The binder, a nanobody, covered a mostly helical surface of a DUF4364 family protein, where aromatic and aliphatic side chains lay among polar and charged ones.

Target sequence: MLDSTYSLYKLIILYMLKKVSFPLTSTQISDLIISQKYTSYFHLQEVLHEMETSNLLTTYSKNHMTYYKITDAGLQTIEYFKNEISPEIRKEISGYLDLHSYQMRSEASTFAEYYKDGDSDYIVSCVAREGNQTLIELKLTVPTKSAAETLAENWKRKSQETYEAIMKILM

Starting nanobody: QVQLVESGGGLVQAGGSLRLSCAASGIIYRFDLMAWYRQDPGKQRALVARIDSKGSTYYDDSVKGRFTISRDNAKNTVHLQMNSLKPEDTAVYYCNAINMRNLSAYWGQGTQVTVSS

Here is the predicted structure of the unmutated complex.
Amino acid sequence: MLDSTYSLYKLIILYMLKKVSFPLTSTQISDLIISQKYTSYFHLQEVLHEMETSNLLTTYSKNHMTYYKITDAGLQTIEYFKNEISPEIRKEISGYLDLHSYQMRSEASTFAEYYKDGDSDYIVSCVAREGNQTLIELKLTVPTKSAAETLAENWKRKSQETYEAIMKILM
Amino acid sequence: QVQLVESGGGLVQAGGSLRLSCAASGIIYRFDLMAWYRQDPGKQRALVARIDSKGSTYYDDSVKGRFTISRDNAKNTVHLQMNSLKPEDTAVYYCNAINMRNLSAYWGQGTQVTVSS
Repeated sequence: MLDSTYSLYKLIILYMLKKVSFPLTSTQISDLIISQKYTSYFHLQEVLHEMETSNLLTTYSKNHMTYYKITDAGLQTIEYFKNEISPEIRKEISGYLDLHSYQMRSEASTFAEYYKDGDSDYIVSCVAREGNQTLIELKLTVPTKSAAETLAENWKRKSQETYEAIMKILM
Repeated sequence: QVQLVESGGGLVQAGGSLRLSCAASGIIYRFDLMAWYRQDPGKQRALVARIDSKGSTYYDDSVKGRFTISRDNAKNTVHLQMNSLKPEDTAVYYCNAINMRNLSAYWGQGTQVTVSS
């Protein structure tokens, strides 16, 4: 029996990260936790911080997003303690991941952000990856926030088509 | 407050032996899982061996038959007997212990093991 609610949340996060086998953003982790009503957003942030401090997971920043990656110690921990998560909760996590893992991997593999550069222009940074390898990275200068928002949103949907078009033109 | 203190590292010739020891403070705490990890420069820590409170063990394939993990639950200590050492075993070795009650993971400071050819 777990003596601490935080222990259960830590095991759930480790189980999730093990099941998907790729790093996740804080938003992706919280979407599962909140959708299943396991805890509040503020308690989740405390749990993630403790897990990082304890080296059960590591973080890195990429394109202004924080990614959480399970460590070998985290893997050993969840392998040993997975039965402390009830079968019902394990089924809930697996069900959520079955429905959403493709989108979660796609979101972690393609992204676009924009920021103001100096006085009037915006820079849109667009990236698409397959696994650890970058397929394409674009930085585009646009004159308005509206244009930047449109480009960033369209990149999320059109990145594969754009990559293929560029390759067709340049090959 | 739980602290892990490692000892037993050092320089040894290939084929030699070392015994790593790790002592934990806070003797009223019992750890459910204790382990040794090692880290090459520029890499993440990798499991070498682990042992649970019932004495069940697991070893990385690279050390099976050469290393033996053991623990003393009364003293909250874990040991790694390292025999037939190879230059490839050169690394910083870290003690790890996990308390199931709050899923706290504790680490020692690391001890250098250097195996010369």

All structures and binding outcomes here were computed, and none was measured. Residues were numbered sequentially along each chain, not by an antibody scheme.

At the start, the binder's CDR3 lay across target Ser7, Lys10, Leu11, Thr77 and Phe81. CDR1 and CDR2 met target Tyr80, and framework residues covered target Asp72 and Ala73. Each candidate was made from and compared with the baseline, the best design so far.

Proline in place of Ile98, in CDR3, was predicted to weaken binding. The isoleucine had rested against target Thr77 and Phe81, whereas the candidate could not be placed reliably on the target. Proline may have both removed that packing and distorted the base of the loop.

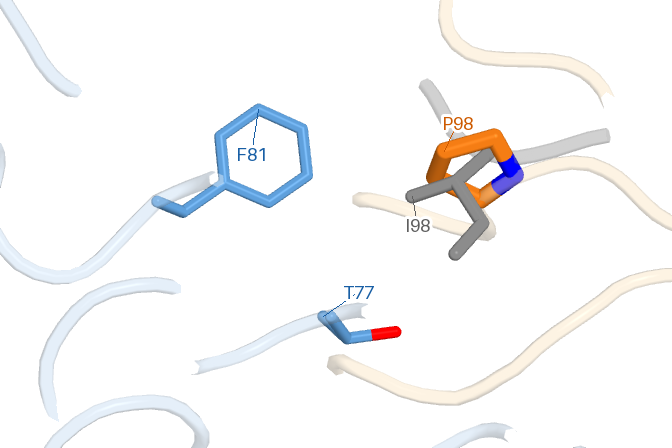
Proline (orange) in place of binder Ile98 (gray), overlaid on the earlier pose, with target Thr77 and Phe81 (blue). Only one of the repeated predictions is pictured each time, with dashes for its possible hydrogen bonds; the description keeps to bonds found in a majority of the models.

Isoleucine in place of Asp32, in CDR1, was predicted to diminish binding. The aspartate had touched target Phe81. A hydrophobic replacement might have suited that ring, but no dependable complex emerged to explain the result.

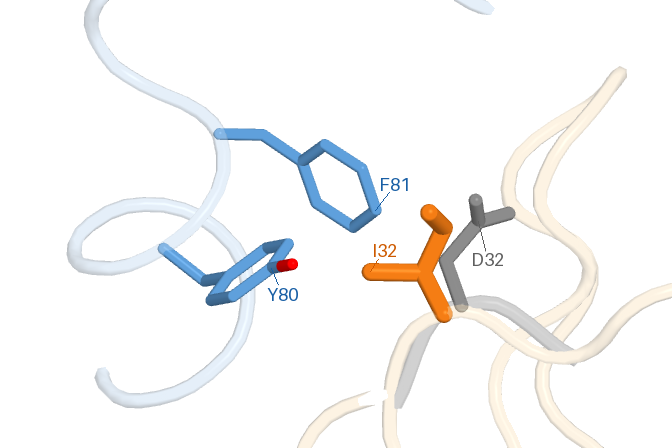
Isoleucine in place of binder Asp32, with target Tyr80 and Phe81.

The next candidate combined leucine in place of Arg50, tryptophan in place of Asp52 and threonine in place of Met100, and was predicted to weaken binding. In CDR2, Arg50 had hydrogen-bonded to target Gln76 and Asp52 had lain against Tyr80. In CDR3, Met100 had contacted target Leu2, Phe81 and Glu84. The new arrangement was uncertain, and no single substitution could be blamed.

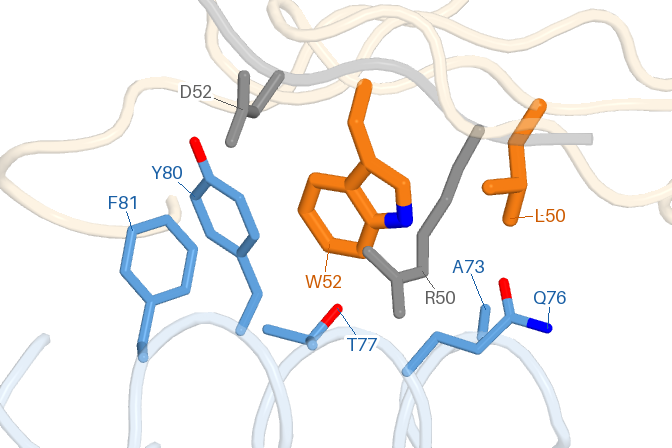
Tryptophan in place of binder Asp52 and leucine in place of Arg50, with target Gln76, Thr77 and Tyr80.

On its own, phenylalanine in place of Asp52 was predicted to diminish binding. Stacking on target Tyr80 was conceivable, but the candidate had no trustworthy placement. A small polar residue perhaps fitted there better than a bulky ring.

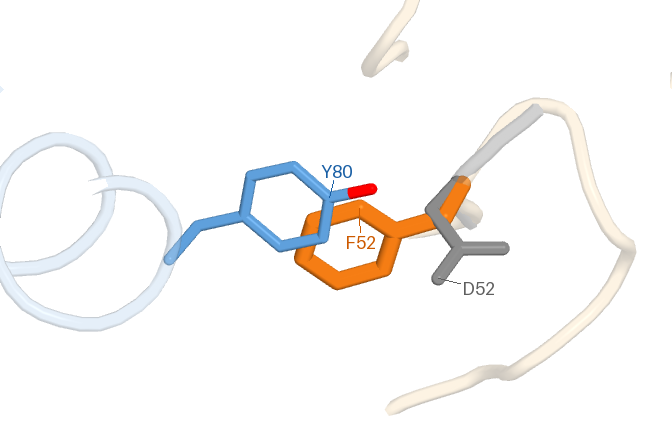
Phenylalanine in place of binder Asp52, overlaid on the earlier pose, with target Tyr80.

Lysine in place of Tyr58, in CDR2, was predicted to boost binding greatly. The tyrosine had made no lasting contact, whereas lysine formed a hydrogen bond to target Gln76 and a salt bridge with Glu79. Its long, positive side chain apparently suited this polar, acidic stretch of helix. Binder Arg50 also gained a hydrogen bond to the Gln76 backbone, while Asn102 lost one to target Ser7. This candidate became the baseline.

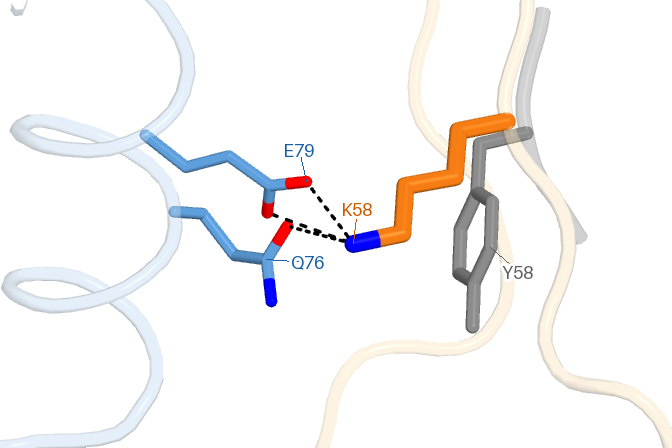
Lysine in place of binder Tyr58, with target Gln76 and Glu79.

With tyrosine in place of Arg101, in CDR3, binding was predicted to strengthen. Both residues hydrogen-bonded to target Ser7 through the backbone, so the contacts left the gain unexplained. The substitution was kept.

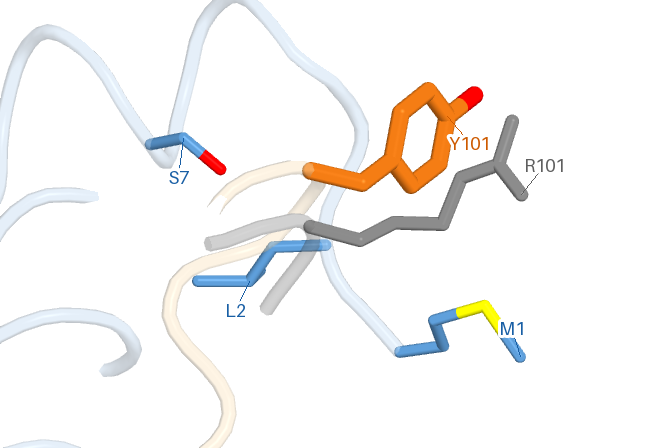
Tyrosine in place of binder Arg101, with target Met1, Leu2 and Ser7.

Lysine in place of Ile28, proline in place of Asn102 and leucine in place of Ser104 were together predicted to boost binding. Position 28, in CDR1, had no stable contact before or after. Asn102 had made backbone hydrogen bonds to target Ser7 and Lys10 in this baseline, while proline only grazed the surface. Leu104, unlike the serine, reached target Met1 and Glu50.

Nearby, binder Met100 gained packing against target Ser7 and Leu11, and Tyr101 met target Ser4 but lost its backbone bond to Ser7. Added packing and a stiffer CDR3 may have outweighed the lost bonds, though no substitution was isolated. All three were carried forward.

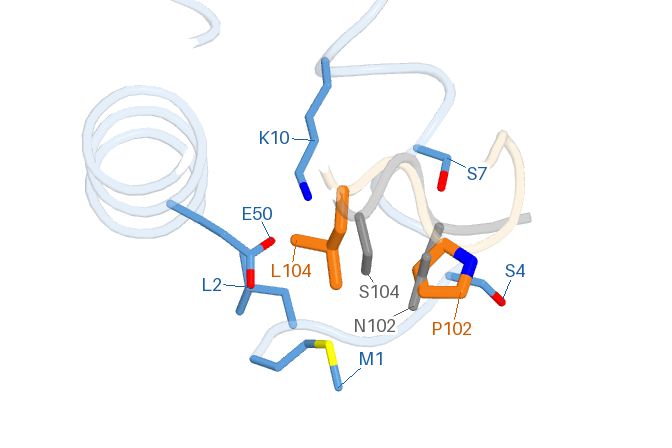
Proline in place of binder Asn102 and leucine in place of Ser104, with target Met1, Ser7, Lys10 and Glu50.

Isoleucine in place of Phe31, lysine in place of Tyr101 and threonine in place of Pro102 were jointly predicted to diminish binding. Neither residue at CDR1 position 31 engaged the target steadily. Tyr101 had touched target Ser4 and Ser7 and hydrogen-bonded to Glu84, while lysine offered only a backbone bond to Ser7. Thr102 contacted target Met1 and bonded to Lys10, but binder Leu103 lost its backbone bonds to Ser7 and Lys10, suggesting an unfavorable shift of the loop.

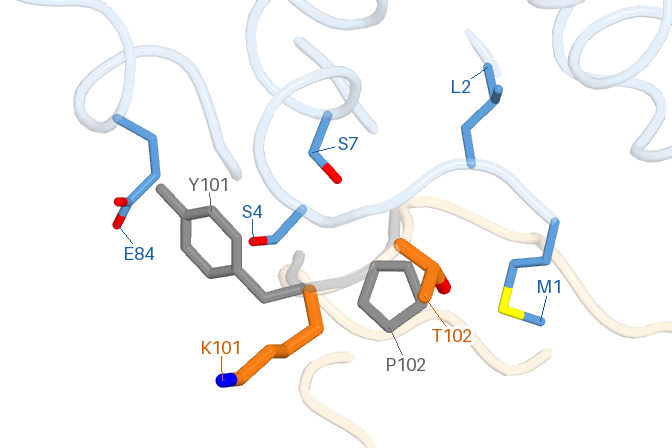
Lysine in place of binder Tyr101 and threonine in place of Pro102, with target Met1, Ser4, Ser7 and Glu84.

Glutamate in place of Tyr101 left predicted binding about the same. It merely brushed target Ser4 and Ser7 and lacked the bond to Glu84, and binder Leu104 lost touch with target Met1. The tyrosine's contacts therefore seemed dispensable, though the baseline retained it.

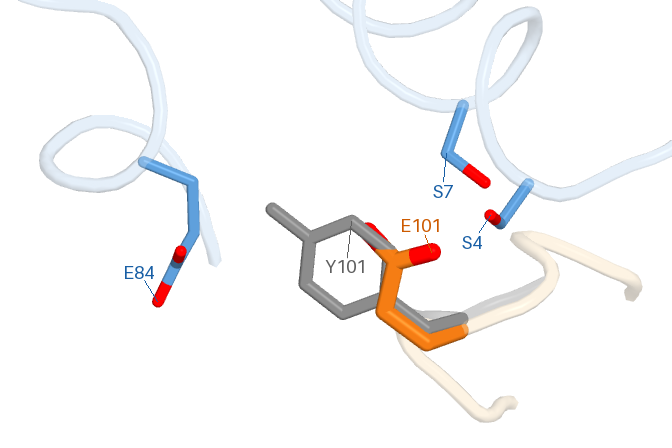
Glutamate in place of binder Tyr101, with target Ser4, Ser7 and Glu84.

Isoleucine in place of Asp32, tried on the current baseline, was predicted to make little difference and was not kept. It added target Tyr80 to the existing Phe81 contact, while binder Leu103 lost Phe81, possibly an even trade. Its earlier penalty apparently depended on the surrounding sequence.

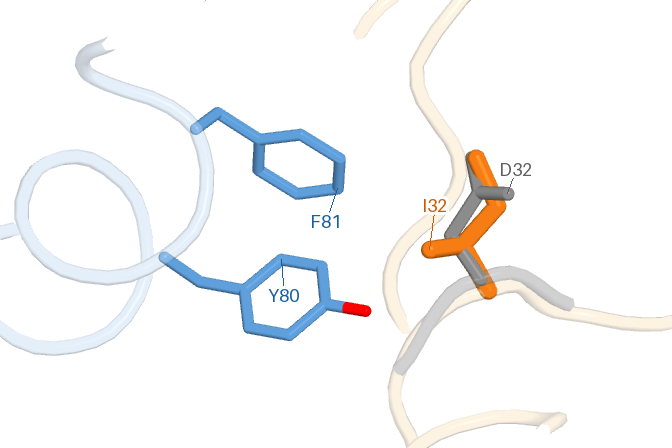
Isoleucine in place of binder Asp32, beside target Tyr80 and Phe81.

Binding was predicted to weaken with glutamine in place of Leu103. The leucine had nestled among target Ser7, Lys10, Leu11, Thr77 and Phe81, with backbone bonds to the first two. Glutamine held none of these contacts, probably because its polar amide suited the largely hydrophobic site poorly. Binder Leu104 picked up Lys10 and Leu11, but CDR2 lost hydrogen bonds to target Tyr80 and the Gln76 backbone.

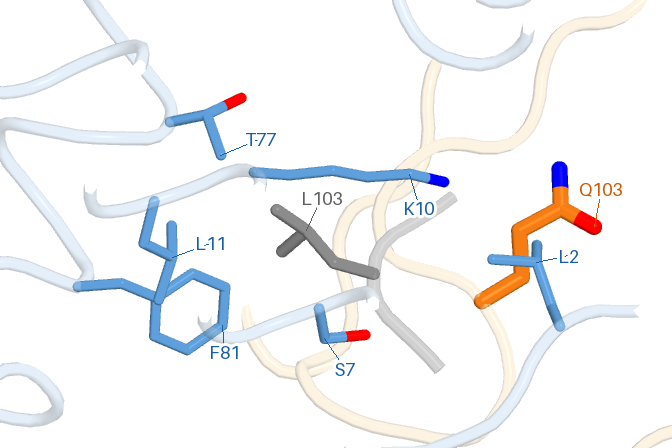
Glutamine in place of binder Leu103, with target Ser7, Lys10, Leu11, Thr77 and Phe81.

Methionine in place of Leu103 was predicted to leave binding essentially unchanged. It preserved the backbone bonds and the leucine's packing partners except target Thr77, although neighboring contacts shifted. This supported a need for hydrophobic character here. Leucine stayed.

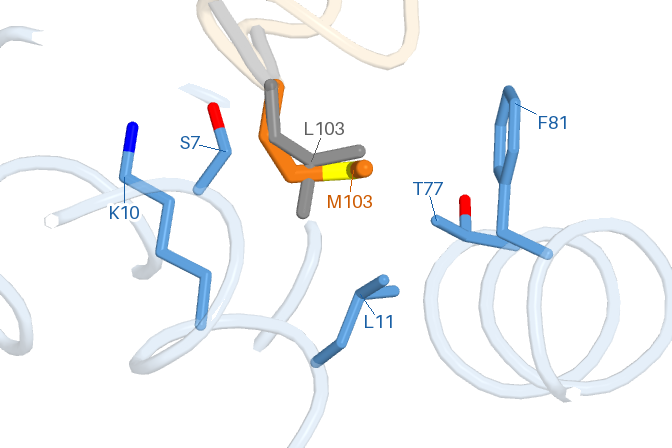
Methionine in place of binder Leu103, with target Ser7, Lys10, Leu11, Thr77 and Phe81.

Tyrosine in place of Asn99 had no clear effect on predicted binding and was dropped. The asparagine had only skimmed target Phe81, and the ring found no steady partner. Binder Ile98 lost contact with target Thr77, as did Leu104 with target Glu50, at no evident cost.

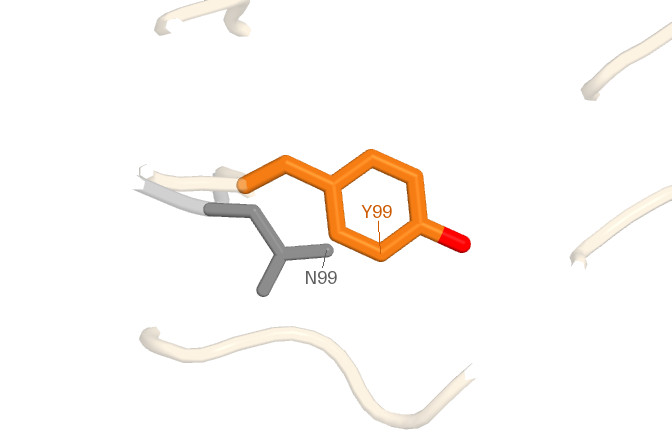
Tyrosine in place of binder Asn99, with no target residue near enough to be drawn.

Predicted binding held level with leucine in place of Met100. Leucine kept the backbone bond to target Ser7 and the packing against Phe81 and Glu84. Packing against Ser7 and Leu11 disappeared, along with binder Tyr101's bond to Glu84, so these seemed secondary. Methionine remained.

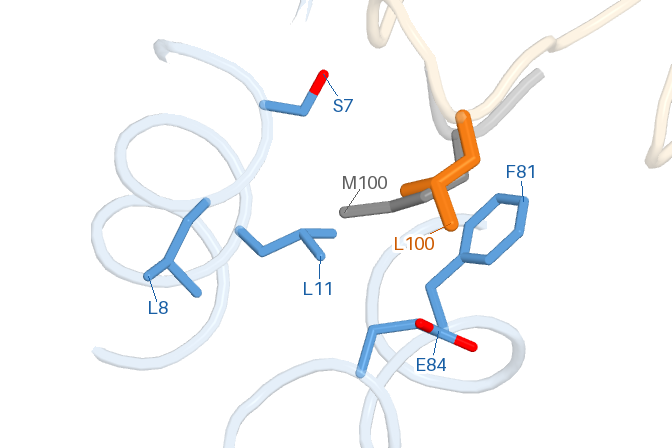
Leucine in place of binder Met100, with target Ser7, Leu11, Phe81 and Glu84.

Tryptophan in place of Tyr106, in CDR3, was predicted neither to strengthen nor to weaken binding appreciably. Neither ring made a persistent target contact, and the baseline stood.

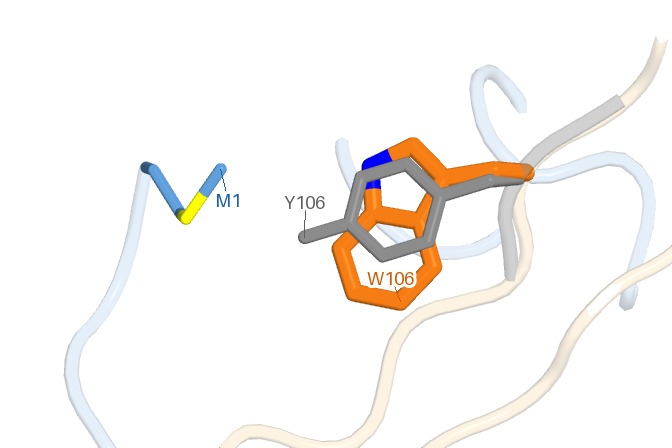
Tryptophan in place of binder Tyr106, with target Met1.

The best design overall carried Lys28, Lys58, Tyr101, Pro102 and Leu104, a combination predicted to strengthen binding greatly over the start.

Final nanobody: QVQLVESGGGLVQAGGSLRLSCAASGIKYRFDLMAWYRQDPGKQRALVARIDSKGSTKYDDSVKGRFTISRDNAKNTVHLQMNSLKPEDTAVYYCNAINMYPLLAYWGQGTQVTVSS

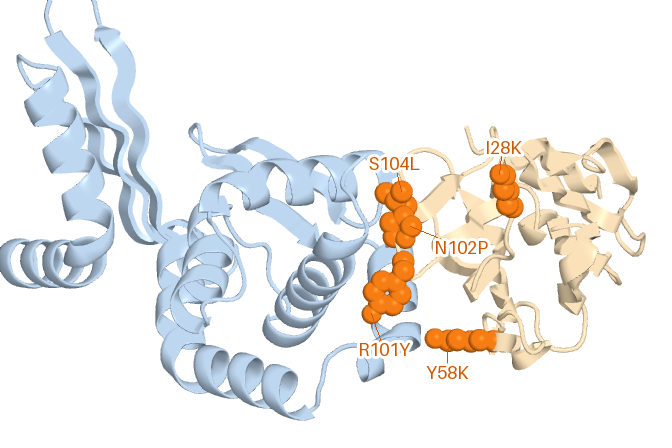
The final complex, with the target pale blue, the binder pale orange and the side chains that differed from the start as orange spheres.

Taken together, the predictions favored a long, positive side chain at binder position 58, facing target Gln76 and Glu79. They also favored leucine or methionine at 103, seated against target Leu11 and Phe81, with backbone bonds to Ser7 and Lys10. Hydrophobic binder residues supported this core: isoleucine at 98, methionine or leucine at 100, and possibly leucine at 104, which arrived together with Pro102 and Lys28. Binder Arg50 and Asp52 supplied hydrogen bonds to target Gln76 and Tyr80, while framework Tyr37, Leu47 and Trp107 made contacts that were never varied. Positions 99, 101 and 106 tolerated some change. The predictions argued against proline at 98, a bulky aromatic at 52, and a polar side chain such as glutamine at 103.